Biochemist: The target is a phage tail protein from Oxalobacteraceae, possibly a single domain of it: MTQKYKVKVSNTVLVPVQGTLADSDGQAQPFKIVLVCERLAAKQLRTAFNTLNVVDIPQFLTPLIKGWREQDLVLEQDGTPAEFCSEALEALFNIAGIPQLVFNTYNAESAAKAKN

The starting nanobody, numbered sequentially along its chain, is: EVQLLESGGGLVQAGDSLRLSCAASGRTSSLKVMGWFRQAPGKEREFVAAIYWKFGLTYYADSVKGRFTISRDNAKNTVYLQMNSLKPEDTAIYYCAAATKVIPIVELRAETFEYWGQGTQVTVSS

Here is the predicted structure of the unmutated complex.
């Protein structure tokens, strides 16, 4: 390895995203998605946070997402939840508000947290 | 519409270093990710490394992590693969590849890349 030191963190970050979306009757329906993501080094994350425009969020997140453990917003034609792939992820990120919610959650889950 | 040209291959001994280059020309402003694949005789083409153009994120196959470094030249639309501590198992034809969509890291496979170079031979003798 070219690294001098090893740090005690997983290369994977679980990103539990939940909220509500209106259904066809206008009723707020809860959703919960668990994304499995690649962890970025703190320097890379700070650079992205300082330079990222809202329109760039899907392009920033897409390479980092390795899969999902739960996901019920993107469905196959038969109504079953879609398996993870780039097309399904693109469909997920086309839902308004989802990319921003994922980004905020990713940042929160990637950071060390003080016990306050 | 996009052409990729690899260079820098050759014959080296185990433990040596080698740097590959891939120059992109044509409609290069549409490229979102570039990378390297390799194919050893009798095997399928396998992923080696990728770099995402917008944010400079890099990702490596486990077999080369820590030994290979992918980088880019901001001005030349050129991607490099620095290969250190070469092993006989690294012997292969190395192909440059590029795509116009941002590809999730778990989908960094030959089938998701749109443009390919002709390849450059790397041979590592013991």
């Amino acid at each position: 390895m070219t690294q001098k030191y090893k740090v005690k963190v997983s290369n994977t970050v679980l990103v539990p995203v939940q909220g509500t979306l209106a259904d066809s009757d206008g009723q707020a329906q809860p959703f919960k998605i668990v994304l499995v993501c690649e962890r970025l080094a703190a320097k890379q994350l700070r650079t992205a946070f300082n330079t990222l425009n809202v329109v760039d969020i899907p392009q920033f997140l897409t390479p980092l997402i390795k899969g999902w453990r739960e996901q019920d917003l993107v469905l196959e034609q038969d109504g079953t939840p879609a398996e993870f792939c780039s097309e399904a992820l693109e469909a997920l990120f086309n839902i308004a508000g989802i990319p921003q919610l994922v980004f905020n959650t990713y940042n929160a889950e990637s950071a060390a947290k003080a016990k306050n | 519409e996009v052409q990729l040209l690899e260079s820098g291959g050759g014959l080296v001994q185990a433990g040596d270093s080698l740097r590959l280059s891939c120059a992109a020309s044509g409609r290069t402003s549409s490229l979102k990710v570039m990378g390297w694949f390799r194919q050893a005789p009798g095997k399928e083409r396998e992923f080696v490394a990728a770099i995402y153009w917008k944010f400079g994120l890099t990702y490596y196959a486990d077999s080369v992590k820590g030994r290979f470094t992918i980088s880019r030249d901001n001005a030349k639309n050129t991607v490099y693969l620095q290969m250190n501590s070469l092993k006989p198992e690294d012997t292969a034809i190395y192909y440059c590849a590029a795509a116009t969509k941002v590809i999730p890291i778990v989908e960094l496979r030959a089938e998701t890349f749109e443009y390919w170079g002709q390849g450059t031979q790397v041979t590592v003798s013991s």

Structural biologist: Every structure, gain, loss and tie here is computed rather than measured.

Biochemist: The first trial is Y52D, in the binder's CDR2, where Tyr52 rests against the target's Pro63. What does it do to the interaction?

Structural biologist: It loosens the predicted interaction, and no reliable binding mode emerges. Aromatic rings stack well on proline, and a short, charged aspartate is probably a poor substitute. The starting design stays.

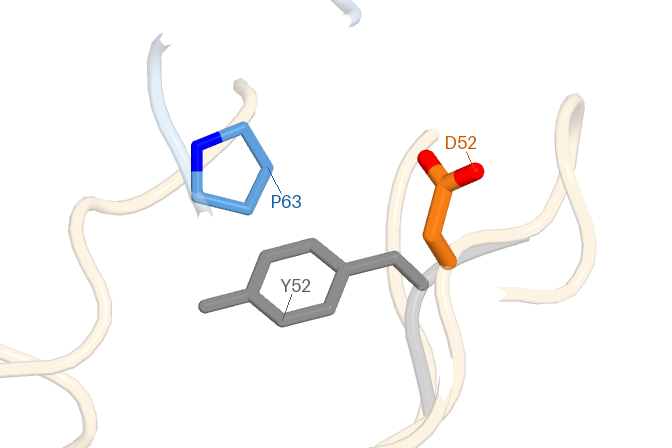
Y52D beside the target's Pro63, with the old side chain gray, the new one orange and target residues blue. Here and below, any dashes link polar atoms that lie close in one sampled model; the text follows the consensus of the predictions, so the two can differ.

Biochemist: Next comes I103T/P104N/E107Q, in CDR3. Ile103 grazes the target's Pro63, Pro104 lies against its Thr62 and Ser86, and Glu107 hydrogen-bonds to that serine. Does the modelled complex tighten or loosen?

Structural biologist: It loosens, with no dependable placement, so we keep the start. Losing two nonpolar side chains or a charge could be responsible, but the mutations aren't separated.

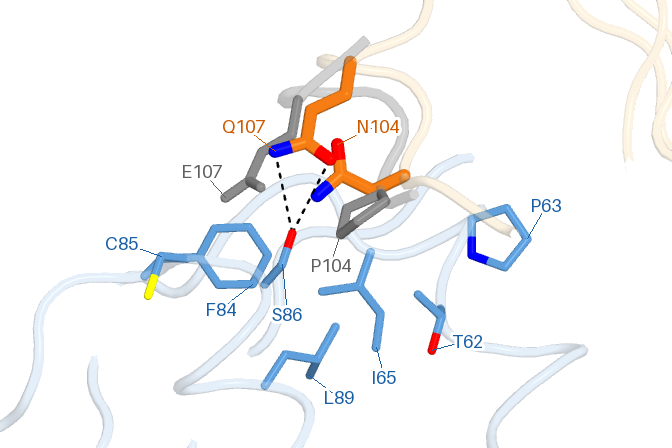
P104N and E107Q near the target's Thr62, Phe84 and Ser86.

Biochemist: In L57W/A110P, CDR2's Leu57 touches the target's Pro63, while CDR3's Ala110 makes no lasting contact. Gain, loss or neutral for binding?

Structural biologist: A predicted gain, and both are carried forward. Trp57 spreads across the target's Leu40, Phe60, Pro63 and Leu64, while Pro110 stays clear. The binder's Lys101 gains a salt bridge to the target's Glu90, though Glu107 loses a hydrogen bond. Broader hydrophobic coverage or a stiffer CDR3 might help; neither mutation can take the credit alone.

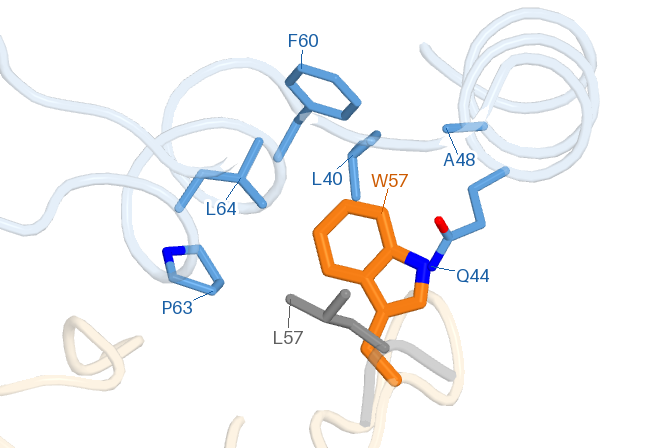
L57W among the target's Leu40, Phe60, Pro63 and Leu64.

Biochemist: The binder's Ile105 packs against the target's Pro63 and forms a backbone-to-backbone hydrogen bond with it. Is binding preserved with I105V?

Structural biologist: Preserved and improved, in the prediction, making this the best design so far. Val105 keeps both interactions, so the contacts don't explain the gain.

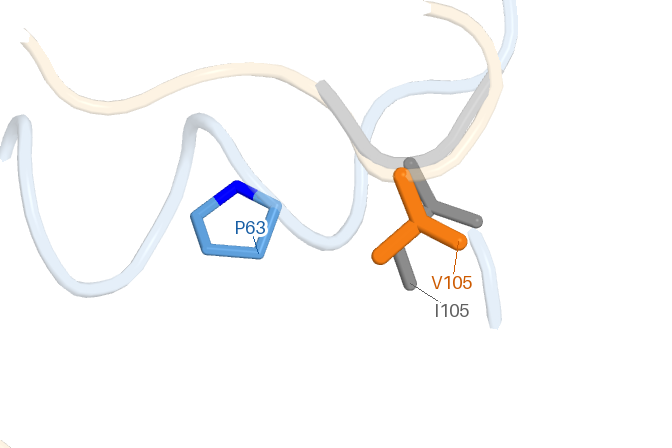
I105V next to the target's Pro63.

Biochemist: Now Y52W/V102L/P104V. Tyr52 sits on the target's Pro63, CDR3's Val102 on its Gln59, Thr62 and Pro63, and Pro104 on its Thr62, Phe84 and Ser86. True or false: this would outperform the best design so far.

Structural biologist: True, as modelled, and all three stay. Trp52 still covers Pro63, Leu102 lies along the target's helix at Pro58, Gln59 and Thr62, and Val104 meets its Phe84, Cys85 and Ser86. The binder's Trp57 also gains a hydrogen bond to the target's Phe60 backbone. The nonpolar surfaces may fit better, though each mutation's share is unknown.

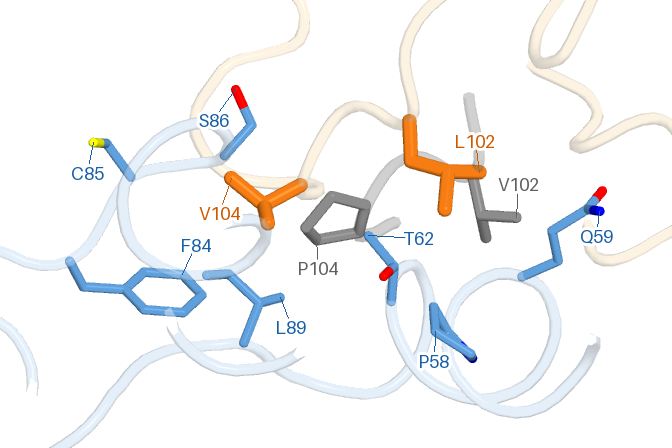
P104V and V102L with the target's Pro58, Gln59, Thr62, Phe84 and Ser86.

Biochemist: CDR2's Phe55 nestles among the target's Leu52, Asp56, Gln59 and Phe60. What does F55I do to the interaction?

Structural biologist: It greatly loosens the predicted interaction, leaving no trustworthy arrangement. Isoleucine is hydrophobic too, but its branched shape probably can't fill the space as a flat ring does. Phe55 stays.

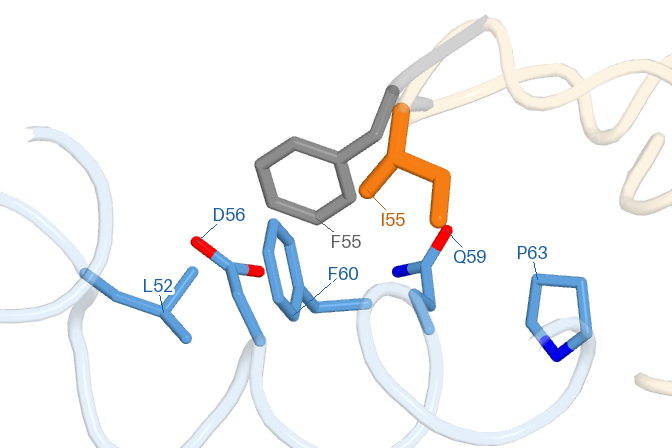
F55I, overlaid on the earlier pose, near the target's Leu52, Asp56 and Phe60.

Biochemist: F55G removes that side chain from the same site altogether. Does the modelled complex tighten or loosen?

Structural biologist: It loosens sharply. Gly55 makes no persistent contact, and the binder's Leu102 loses the target's Pro58. Glycine likely leaves the hydrophobic patch uncovered and the loop more flexible.

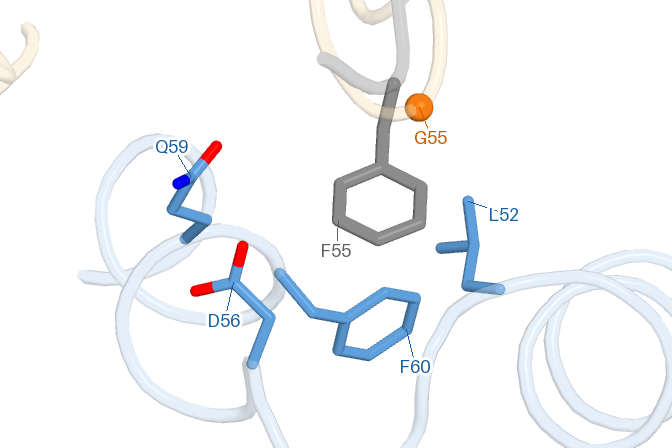
F55G with the target's Leu52, Asp56, Gln59 and Phe60.

Biochemist: K54R/F55Y/W57R is all in CDR2. Lys54 touches the target's Gln59, Phe55 occupies the site we just discussed, and Trp57 covers the target's Leu40, Phe60, Pro63 and Leu64. Gain, loss or neutral?

Structural biologist: A large predicted loss, with no convincing docking. A hydroxyl and a charge may both be costly to bury against those nonpolar residues, but I can't single out a mutation.

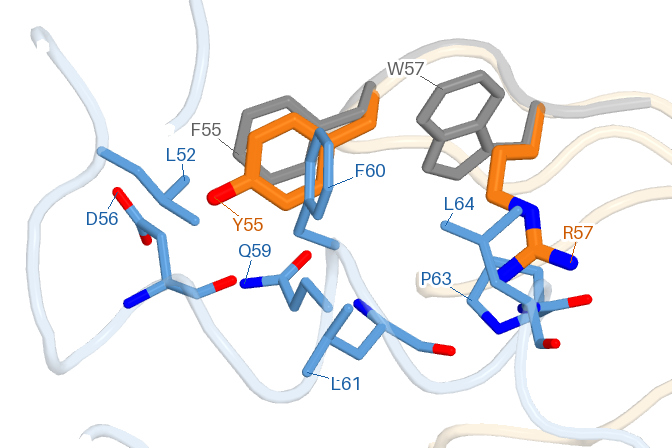
W57R and F55Y, overlaid on the earlier pose, near the target's Leu52, Phe60 and Leu64.

Biochemist: In K32Q/W52F/W57R, CDR1's Lys32 only brushes the target's Gln59, Trp52 rests on its Pro63, and Trp57 covers the patch around its Phe60. Is binding preserved?

Structural biologist: No, it's predicted to fall steeply, and the binder's position is uncertain. W57R appears in both this trial and the previous one, which makes arginine suspect, but its companions could be responsible.

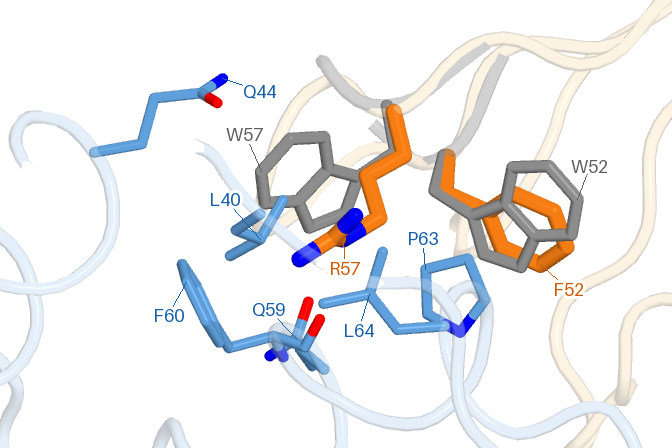
W57R and W52F, overlaid on the earlier pose, near the target's Leu40, Phe60 and Pro63.

Biochemist: Take W52F alone, changing the ring against the target's Pro63. True or false: it would outperform the best design so far.

Structural biologist: False, it's expected to underperform badly, with no reliable complex. This mutation could therefore account for the previous loss by itself. Tyrosine and tryptophan both support a modelled complex, so perhaps their extra reach or polar group matters, although neither shows a hydrogen bond to the target.

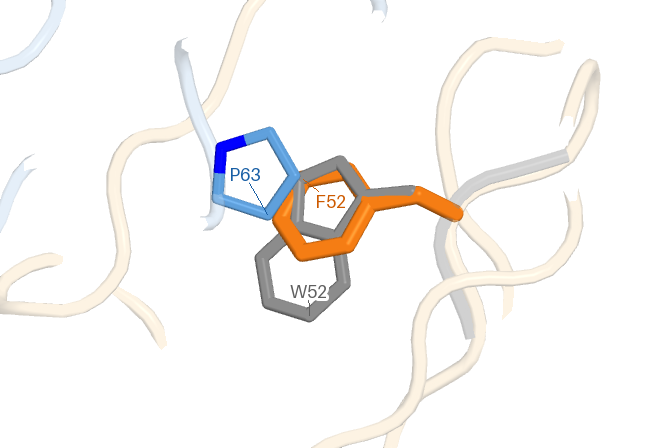
W52F, overlaid on the earlier pose, beside the target's Pro63.

Biochemist: Back to the binder's Phe55, against the target's Leu52, Asp56, Gln59 and Phe60. What does F55A do to the interaction?

Structural biologist: It loosens it in the model, plainly though less than isoleucine or glycine. Ala55 just skims the target's Val55 and Gln59. A methyl probably can't replace the ring's packing, but may disturb the loop less than those two do.

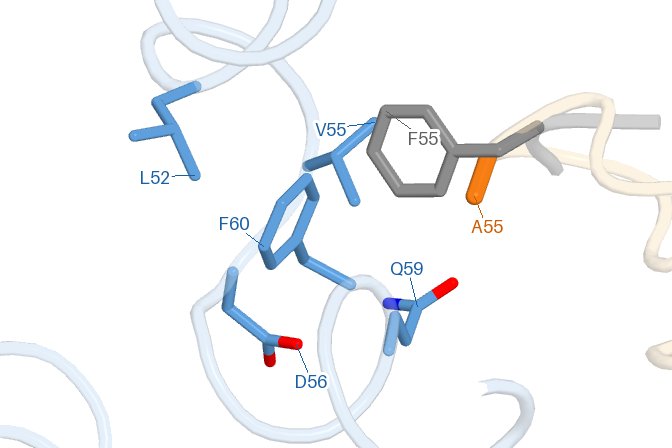
F55A near the target's Leu52, Val55, Gln59 and Phe60.

Biochemist: CDR3's Glu107 lies against the target's Cys85 and Ser86, hydrogen-bonding to the serine's backbone and side chain. Does E107L tighten or loosen the modelled complex?

Structural biologist: It loosens it drastically, and no credible placement remains. Leucine's side chain can't accept hydrogen bonds, so the likely cost is a lost polar anchor. Glu107 stays.

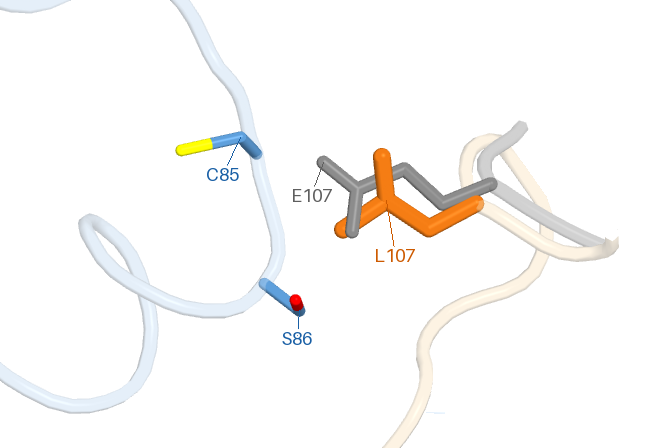
E107L, overlaid on the earlier pose, beside the target's Cys85 and Ser86.

Biochemist: Next is K32T/W52L/V104H. Lys32 grazes the target's Gln59, Trp52 covers its Pro63, and Val104 meets its Phe84, Cys85 and Ser86. Gain, loss or neutral?

Structural biologist: A heavy computed loss, without a dependable binding mode. Leucine removes the ring over Pro63, and histidine may be too bulky or polar for valine's place. Their effects can't be untangled from each other or from K32T.

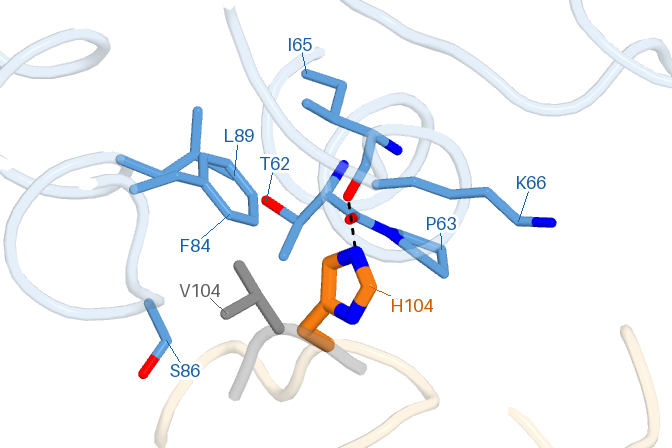
V104H near the target's Thr62, Phe84, Ser86 and Leu89.

Biochemist: CDR3's Val106 leans on the target's Phe84. Is binding preserved with V106P?

Structural biologist: Preserved and improved, the model says, so this becomes the best design so far. Pro106 keeps Phe84, while the binder's Val104 gains a backbone hydrogen bond to the target's Ser86 and reaches its Leu89. Glu107 gives up some packing on Ser86. Proline restricts the backbone, and plausibly holds the loop in a shape that presents its neighbor better.

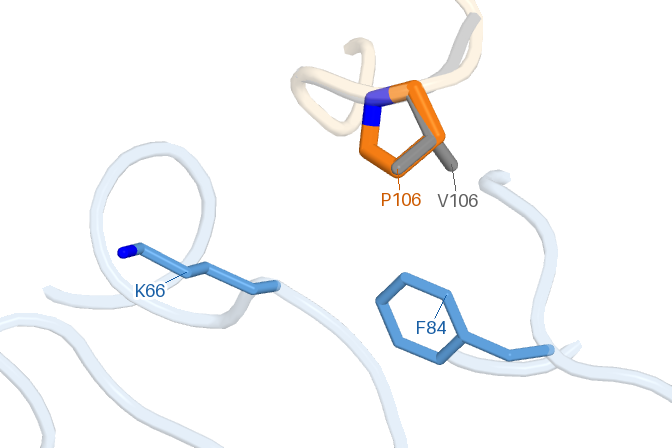
V106P with the target's Lys66 and Phe84.

Biochemist: With Pro106 in place, W52F again changes the ring on the target's Pro63. True or false: it would outperform the best design so far.

Structural biologist: False, it's predicted to do far worse, again with no clear docking. The altered CDR3 apparently can't compensate for what tryptophan supplies in CDR2.

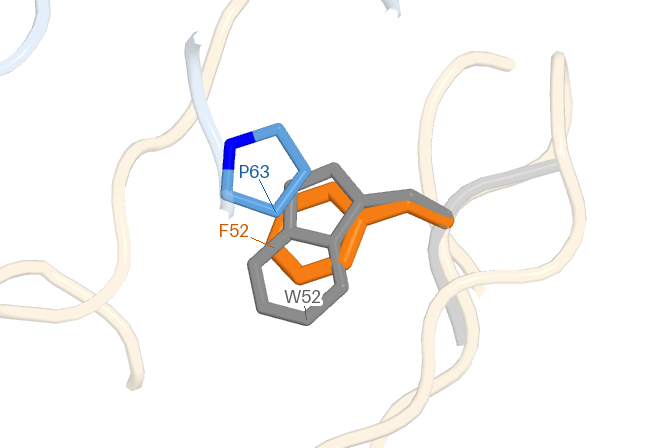
W52F, overlaid on the earlier pose, next to the target's Pro63.

Biochemist: The binder's Val105 now only brushes the target's Pro63. What does V105I do to the interaction?

Structural biologist: Nothing notable; the predicted interaction holds, and we keep valine. Ile105 touches Pro63 just as lightly. Valine's earlier advantage seems to depend on the surrounding sequence, perhaps because this position has become peripheral.

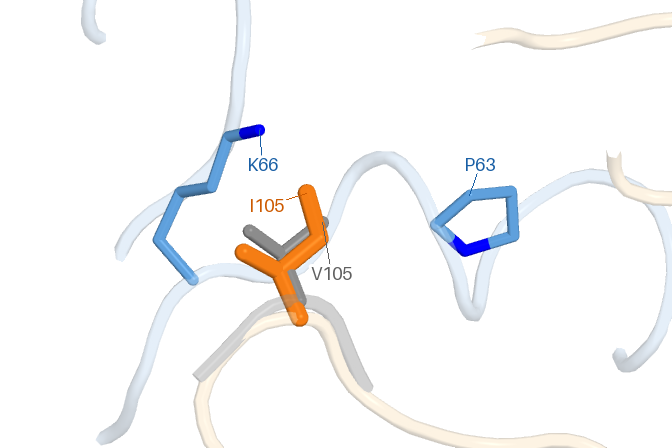
V105I near the target's Pro63 and Lys66.

Biochemist: Now W52F/W57L/V104R. Trp52 sits on the target's Pro63, Trp57 spans its Leu40, Gln44, Phe60, Pro63 and Leu64, and Val104 contacts its Phe84, Cys85, Ser86 and Leu89. Does the modelled complex tighten or loosen?

Structural biologist: It loosens severely, with no trustworthy arrangement. Arginine may fit poorly beside Phe84 and Leu89, but W52F alone causes a large predicted loss, so this says little about the other two.

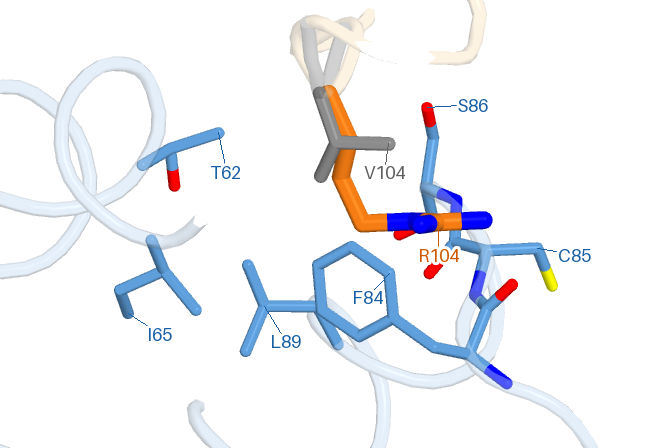
V104R, overlaid on the earlier pose, near the target's Phe84, Ser86 and Leu89.

Biochemist: Take W57L alone. Besides that broad packing, Trp57 hydrogen-bonds to the target's Phe60 backbone. Gain, loss or neutral?

Structural biologist: Neutral in the prediction, and Trp57 stays. Leu57 keeps the target's Phe60, Pro63 and Leu64 but loses Leu40, Gln44 and the hydrogen bond. Covering that central hydrophobic patch seems sufficient here, which cautions against crediting tryptophan for the L57W/A110P gain.

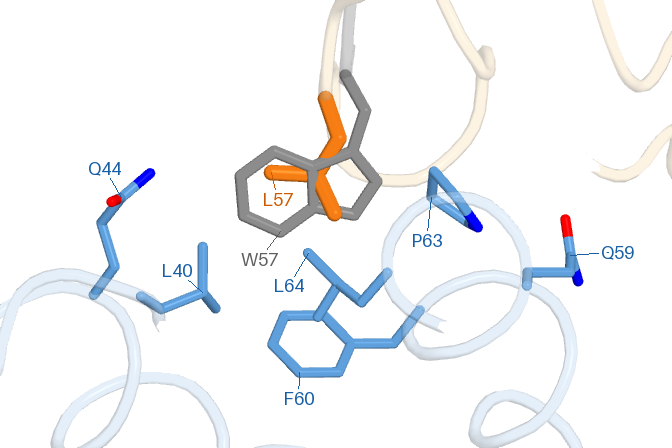
W57L among the target's Leu40, Gln44, Phe60, Pro63 and Leu64.

Biochemist: Which design comes out best overall?

Structural biologist: The one carrying Y52W/L57W/V102L/P104V/I105V/V106P/A110P. It has a confidently modelled interface and is predicted to bind far better than the start: EVQLLESGGGLVQAGDSLRLSCAASGRTSSLKVMGWFRQAPGKEREFVAAIWWKFGWTYYADSVKGRFTISRDNAKNTVYLQMNSLKPEDTAIYYCAAATKLIVVPELRPETFEYWGQGTQVTVSS

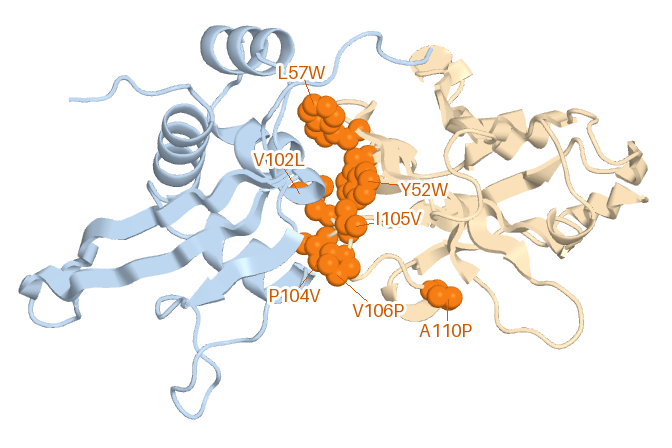
The whole final complex, with the target pale blue, the binder pale orange and side chains that differ from the start as orange spheres.

Biochemist: What does this target want from a binder?

Structural biologist: The predictions favor hydrophobic coverage of its helical surface from Asp56 to Leu64. In the binder, that means tryptophan at 52 over the target's Pro63, phenylalanine at 55 against its Leu52 and Phe60, and tryptophan or leucine at 57. The binder's Leu102 lines the same surface, and Lys54 forms a salt bridge with the target's Asp56, though neither is tested alone.

Around the target's Phe84 to Leu89, they favor a shaped CDR3: proline at 106, a compact nonpolar valine at 104, and glutamate at 107 to hydrogen-bond with the target's Ser86. Binder position 105 ends up accepting valine or isoleucine.

They disfavor phenylalanine or aspartate at binder position 52, small or branched residues at 55, and leucine at 107. Polar or charged residues at 57 and 104 also look risky, but that evidence comes only from combined mutations.